# Design review: an antibody Fv against a response regulator receiver domain

The target was a response regulator receiver domain, a module typical of two-component signalling. The site lay mainly on its C-terminal helix, together with neighbouring loops, helical turns and part of a strand.

Target sequence: MSEPQAKVPDQRRDIHVLLVEDEPAIGMACQRVLTGRGFKVTVAVDGQAAQSLLESNAYDICLLDIRTPQISGEELFKWIQVKRPELVPSVILTTGDVISGDTARFIQTSGRPSLPKPFAPNELLEIVTAVLGQLPYESGK

Starting Fv: VH: QVQLVESGGGVVQPGGSLRLSCAASGFPFRYSNMHWVRQVPGKGLEWVAIIRARRNEKYYADSVQGRFTISRDNSKKTLFLRMNSLRAEDTAVYYCAKFDLNLLALDYWGQGTLVTVSS VL: DIQMTQSPSTLSASVGDRVTITCRASQGILSFLAWYQQKPGKAPKLLIYKISRLQSGVPSRFSGSGSGTEFTLTITSLQPEDFATYYCQQLYRGGTFGQGTKVEIK

Folding the sequences together gives this model.
């Protein structure tokens, strides 16, 4: 009977991003930007898929579109606050170009950074870098 | 209305220890990155340490590495700086400050608390 | 630590003058550059974030520019309330400050 192997500390650890985005073009663009910088990206096309992934997987960053089908991004964030509170500091919100007063209040009270669409590739990379503290490859050197 | 209030400053001998506190209110403290910054009276600002909300990652200035420990108590909304092996050059006003992830800057600062290291 | 070199250390100027302060980073810091104003006996106040963005309530006579490793704070028409000490800060790794620039009445 083999003992479970201790997780080896990796000087180069892969950063795993959960991207919750129902728009295929936006999801593909974000995925290309992030994978081009060495991140692993899993895309969830709706909030129910995202919740299922969060129940069984670890992620370093969660990019969460507030308005997603099935389970809204707001509902998913509240679920994270209860079930995976350690992930809350890793959440980045994305929003559409039109924001209701209710959505604005949610963003403000969430304490999370938000990226209104459309956003530039450097804006995405900057906020991910800020949440992680530095880029995952060679940034510590 | 964001408020940060430092306390615990005072006079201490070289080689001694001191713990500073920063009481926070008016923002989601548990999800915020927090900094300590110090200033020798009449001199410039010197960054001391950061504690991130994400995984409680901690980074220190080279000048204090191994002697100072930053920590937090999210239930009490309090940031701490434990200072050991104090030296004369650690004499300064110590500020706590809040990092804003949208601004990528320290947007709110406390009033500071004075630490004097003298024999 | 990332070194931040700020110049000049002291600057004498008159009301109405254009003032320029320079800050150089020892390595690239992306857009993680902020400017602060500090008056005697007060905590620093955020002026500019992300190199060139004005914080709410900051007069438009303040502007920031630069990229890579070289950054500039400009005051286009100095007012009496602008006599203070100014600091740059990088927040890419930790949060090191420049040495400060004291702007004094000529």

Residues are numbered sequentially along each chain, not by an antibody scheme. All structures and outcomes here were predicted rather than measured, and real binding may differ.

Each mutant was compared with the baseline, the best design up to that point, which was initially the starting Fv.

## Heavy-chain CDR-H2 and CDR-H3

The first mutant had glycine in place of heavy-chain Asn56, a CDR-H2 residue with no lasting contact with the target. For this substitution, predicted binding was steady, and the baseline stood. Glycine made no contact either. Heavy-chain Arg52 gained hydrogen bonds to the backbone of target Ala130 and Val131, without evident benefit.

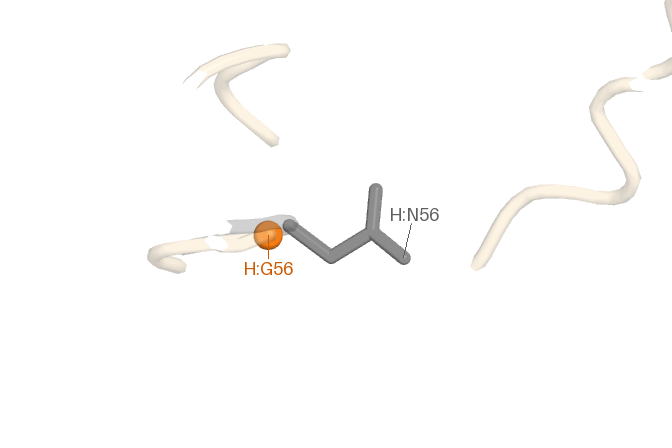
Glycine in place of heavy-chain Asn56, with the old side chain gray, the new residue orange and no target residue (blue in other close-ups) near enough to draw. Each close-up shows one of several predicted models, with close polar atoms joined by dashes; only those that persist from model to model count as bonds in the text.

Next came tyrosine in place of heavy-chain Leu104, which grazed target Ala130 from CDR-H3. With tyrosine present, modelled binding fell sharply, so leucine stayed. The tyrosine lay against target Glu126 and Ala130 and hydrogen-bonded to the backbone of Glu126 and Ile127. However, the Fv shifted, separating heavy-chain Leu101 from target Val131 and light-chain Phe32 from target Ala130. The ring probably found room only by displacing useful nonpolar contacts.

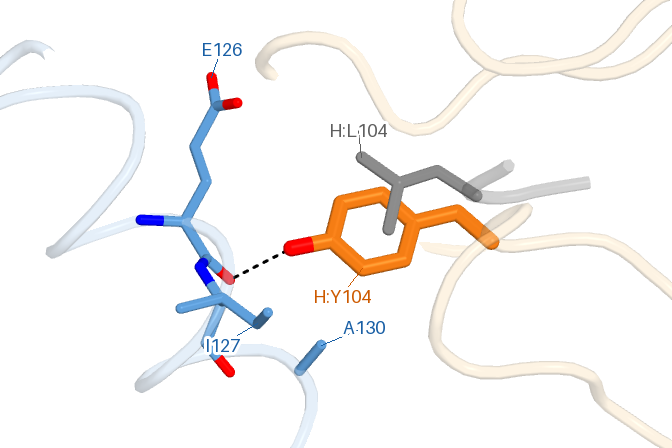
Tyrosine in place of heavy-chain Leu104, beside target Glu126, Ile127 and Ala130.

Methionine was tried in place of heavy-chain Arg52, which rested on target Gly133 and hydrogen-bonded to its backbone. This mutant looked like an improvement in the prediction and became the baseline. Methionine still lay against Gly133, without the hydrogen bond. A neutral side chain may have covered this loop at a lower cost in lost hydration than arginine paid.

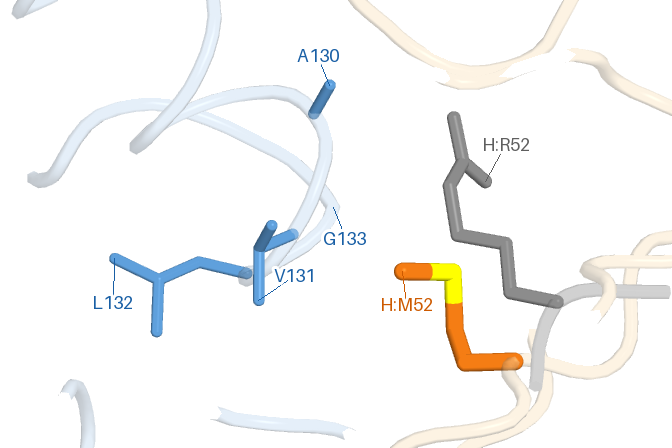
Methionine in place of heavy-chain Arg52, near target Ala130, Val131, Leu132 and Gly133.

## Along the target's C-terminal helix and tail

In CDR-L1, methionine went in place of light-chain Leu30, which only brushed target Glu126, Leu135 and Lys141. Our model estimated that the substitution boosted binding, and it was carried forward. Methionine settled against target Leu125 and Glu126, suggesting that its longer, unbranched side chain reached the helix more easily.

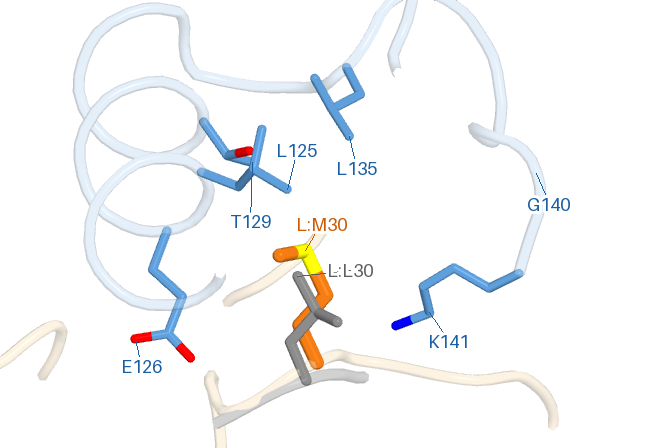
Methionine in place of light-chain Leu30, with target Leu125, Glu126, Leu135 and Lys141.

Aspartate was then put in place of heavy-chain Asn33, a CDR-H1 residue in marginal contact with target Ala130. For aspartate, computed binding was about the same, and asparagine was retained. The contact remained faint, and the added charge apparently found no partner.

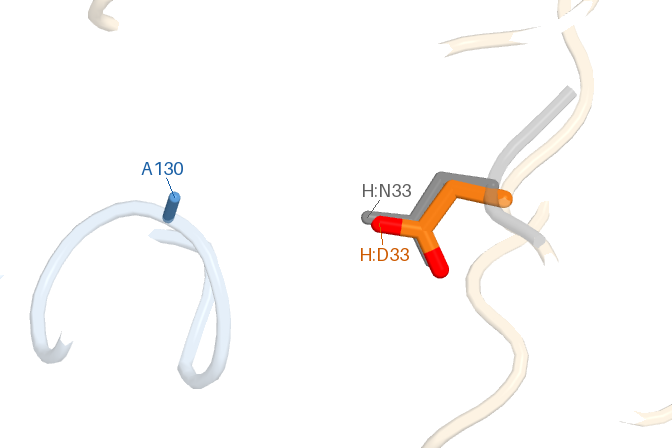
Aspartate in place of heavy-chain Asn33, near target Ala130.

Another mutant carried tyrosine in place of light-chain Arg93, which leaned on target Gln134 from CDR-L3. With tyrosine there, predicted binding stayed level, leaving the baseline unchanged. The ring kept the Gln134 contact and added a hydrogen bond to the backbone of target Ala6. That partner lay near the N-terminus, where flexibility may have limited the bond's value.

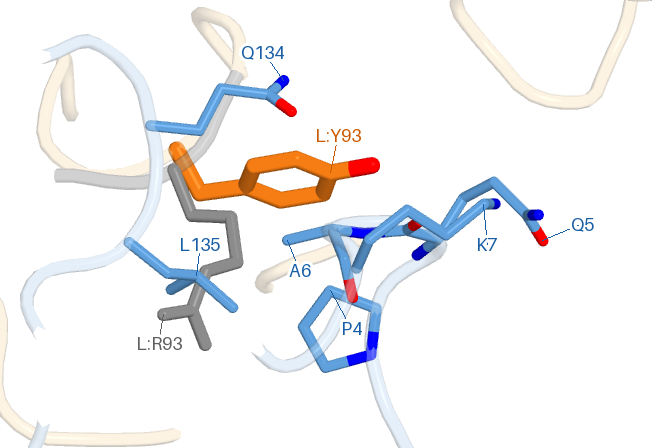
Tyrosine in place of light-chain Arg93, with target Ala6, Gln134 and Leu135.

Arginine was tested in place of light-chain Gln27, a CDR-L1 residue lacking any consistent target contact. Honestly, the modelled mutant looked like a wash, and it was set aside. Arginine did not engage the target either, so the position was probably too peripheral to matter.

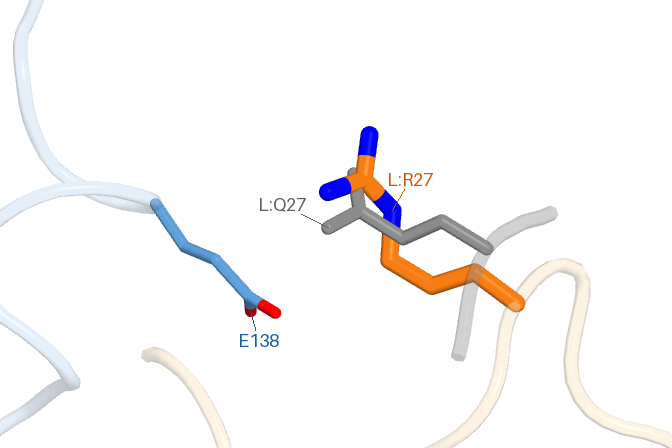
Arginine in place of light-chain Gln27, with target Glu138.

In CDR-H3, isoleucine went in place of heavy-chain Leu101, which nestled among target Pro113, Ala130 and Val131. Our model estimated that this left binding essentially unchanged, so leucine remained. Isoleucine touched the same residues, although heavy-chain Asn102 lost its hydrogen bond to the backbone of target Ser114. The nonpolar patch seemed to accept either isomer.

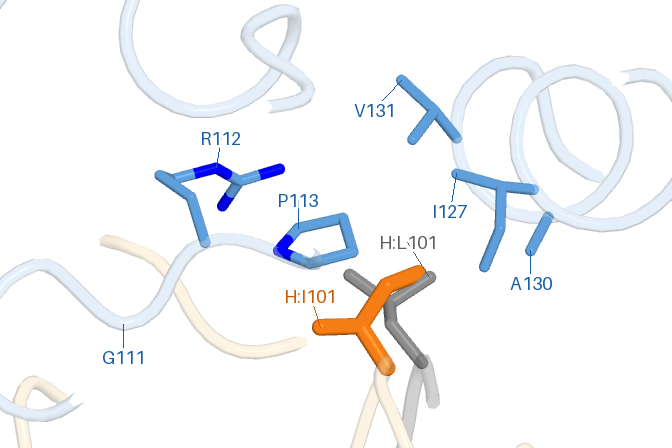
Isoleucine in place of heavy-chain Leu101, among target Pro113, Ala130 and Val131.

## CDR-H2 and CDR-L3

Leucine was tried in place of heavy-chain Ala53, which sat against target Pro89. For leucine, predicted binding was lower, and alanine was kept. Leucine still met Pro89, but the Fv moved and heavy-chain Arg54 lost its hydrogen bond to target Ser90. The extra bulk likely disturbed the close fit of CDR-H2.

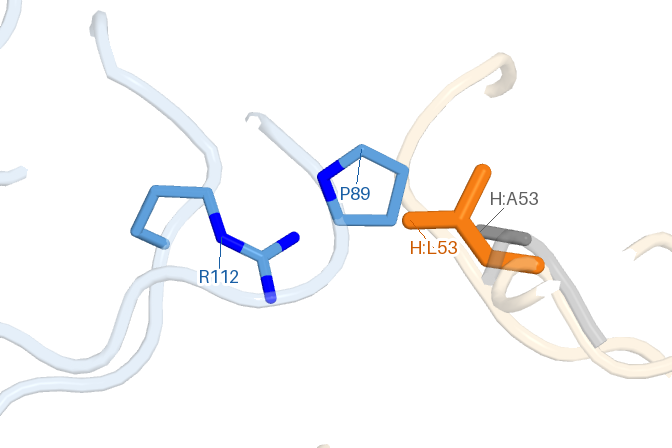
Leucine in place of heavy-chain Ala53, near target Pro89 and Arg112.

Glycine in place of light-chain Arg93 removed the side chain that lay along target Gln134. With glycine there, computed binding stayed level, and the baseline held. Glycine merely skimmed target Gln134 and Pro136, and light-chain Tyr92 lost contact with target Thr129. Since arginine, tyrosine and glycine fared alike, this side chain probably contributed little.

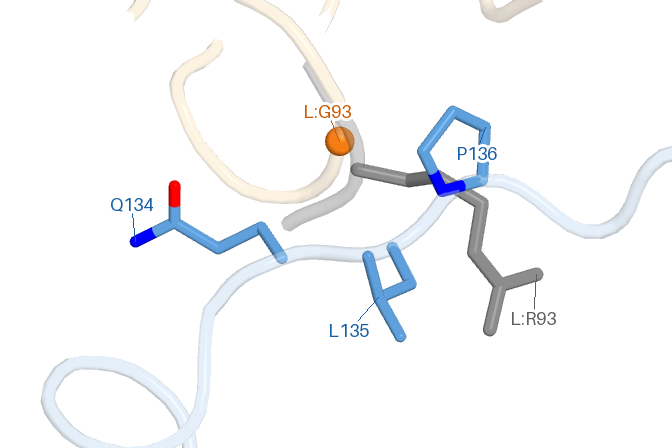
Glycine in place of light-chain Arg93, beside target Gln134, Leu135 and Pro136.

Histidine was next put in place of heavy-chain Arg54. The arginine formed a salt bridge with target Asp60, hydrogen-bonded to that residue's backbone and to Ser90, and touched Val131, while lying near the like charge of target Arg13. This mutant looked like a step backward in the prediction and was dropped. Histidine preserved the hydrogen bonds and contacted target Ser90, Val131 and Leu132, and light-chain Arg93 gained a salt bridge with target Glu138. Losing the charge pairing with Asp60 apparently outweighed those gains and any relief of repulsion.

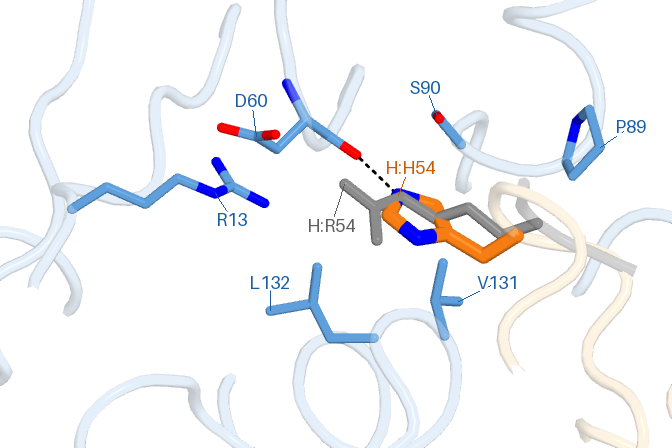
Histidine in place of heavy-chain Arg54, with target Arg13, Asp60, Ser90, Val131 and Leu132.

## Around target Val88, Pro89 and Gly111

In CDR-H1, lysine went in place of heavy-chain Tyr31, which in this baseline rested on target Val88. Our model estimated that lysine greatly diminished binding, so tyrosine stayed. Lysine still reached Val88 and hydrogen-bonded to the backbone of target Ser110, but the bond between heavy-chain Arg54 and target Ser90 disappeared. A flexible, charged chain was probably a poor substitute for a ring on this nonpolar surface.

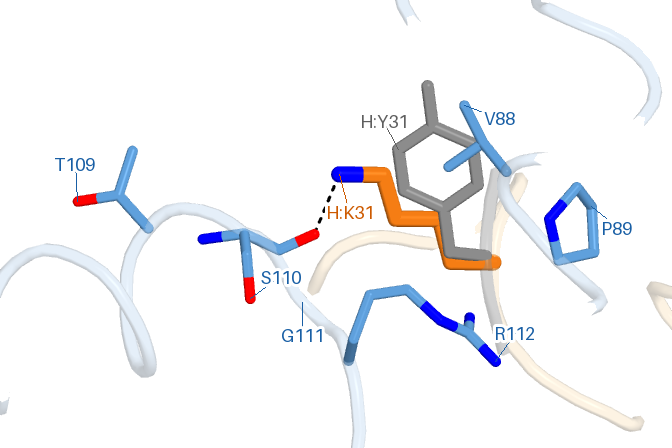
Lysine in place of heavy-chain Tyr31, near target Val88, Pro89, Ser110 and Gly111.

Methionine was tested in place of heavy-chain Ala53, the residue against target Pro89. For methionine, predicted binding was much lower, and the mutant was discarded. As with leucine, the Pro89 contact survived while heavy-chain Arg54 lost its bond to target Ser90. Both results suggested limited room, though the contacts did not explain methionine's larger penalty.

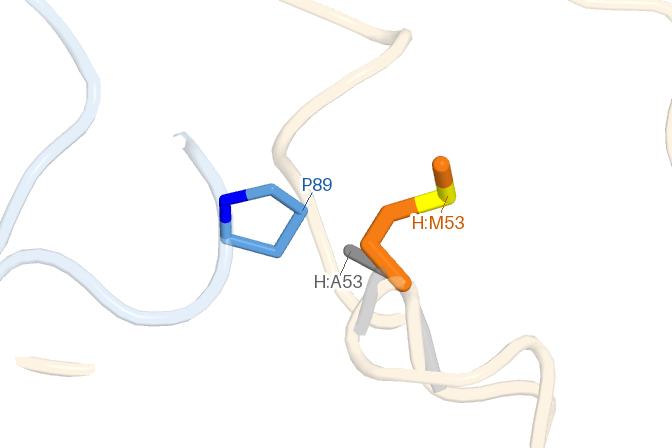
Methionine in place of heavy-chain Ala53, beside target Pro89.

Valine was put in place of heavy-chain Pro28, which lay against target Gly111 from CDR-H1. With valine present, modelled binding rose, and this mutant became the baseline. Valine kept the Gly111 contact, and heavy-chain Tyr31 now shared it. Removing proline's backbone constraint may have let the loop settle more closely.

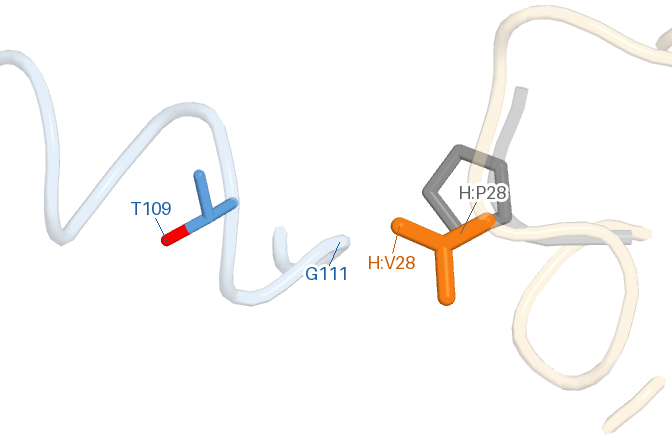
Valine in place of heavy-chain Pro28, near target Thr109 and Gly111.

## The interface as a whole

The best design combined heavy-chain Val28 and Met52 with light-chain Met30. Its predicted binding was far better than that of the starting Fv, and its interface was modelled with confidence.

Final Fv: VH: QVQLVESGGGVVQPGGSLRLSCAASGFVFRYSNMHWVRQVPGKGLEWVAIIMARRNEKYYADSVQGRFTISRDNSKKTLFLRMNSLRAEDTAVYYCAKFDLNLLALDYWGQGTLVTVSS VL: DIQMTQSPSTLSASVGDRVTITCRASQGIMSFLAWYQQKPGKAPKLLIYKISRLQSGVPSRFSGSGSGTEFTLTITSLQPEDFATYYCQQLYRGGTFGQGTKVEIK

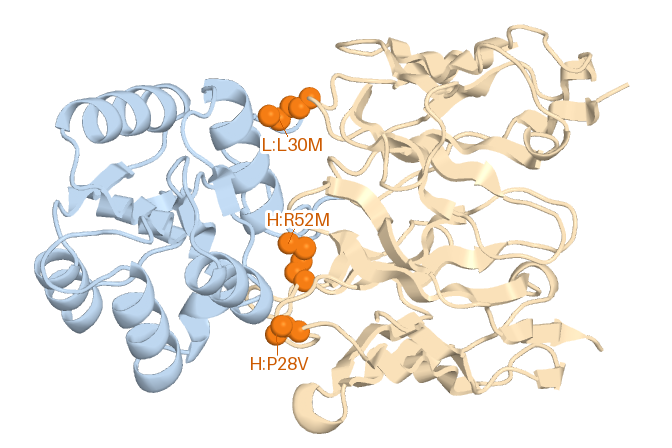
The final complex, with the target pale blue, the binder pale orange and the side chains that differ from the start as orange spheres.

The predictions favored a largely nonpolar interface with a charged anchor. That anchor was heavy-chain Arg54, paired with target Asp60 alongside heavy-chain Arg55 and hydrogen-bonded to target Ser90. Elsewhere on the heavy chain, they favored a small alanine at 53 against target Pro89, tyrosine at 31 on Val88, and leucine or isoleucine at 101 on the Pro113, Ala130 and Val131 patch. The predicted gains came from nonpolar side chains at existing points of contact: heavy-chain Val28 and Met52 on target Gly111 and Gly133, and light-chain Met30 on target Leu125 and Glu126.

On the heavy chain, the predictions disfavored extra bulk at 53, tyrosine at 104, lysine at 31 and giving up the salt bridge at 54. Substitutions at heavy-chain 33 and 56 and light-chain 27 and 93 made little difference. New hydrogen bonds were a poor guide, since no mutant that gained one improved on its baseline in predicted binding.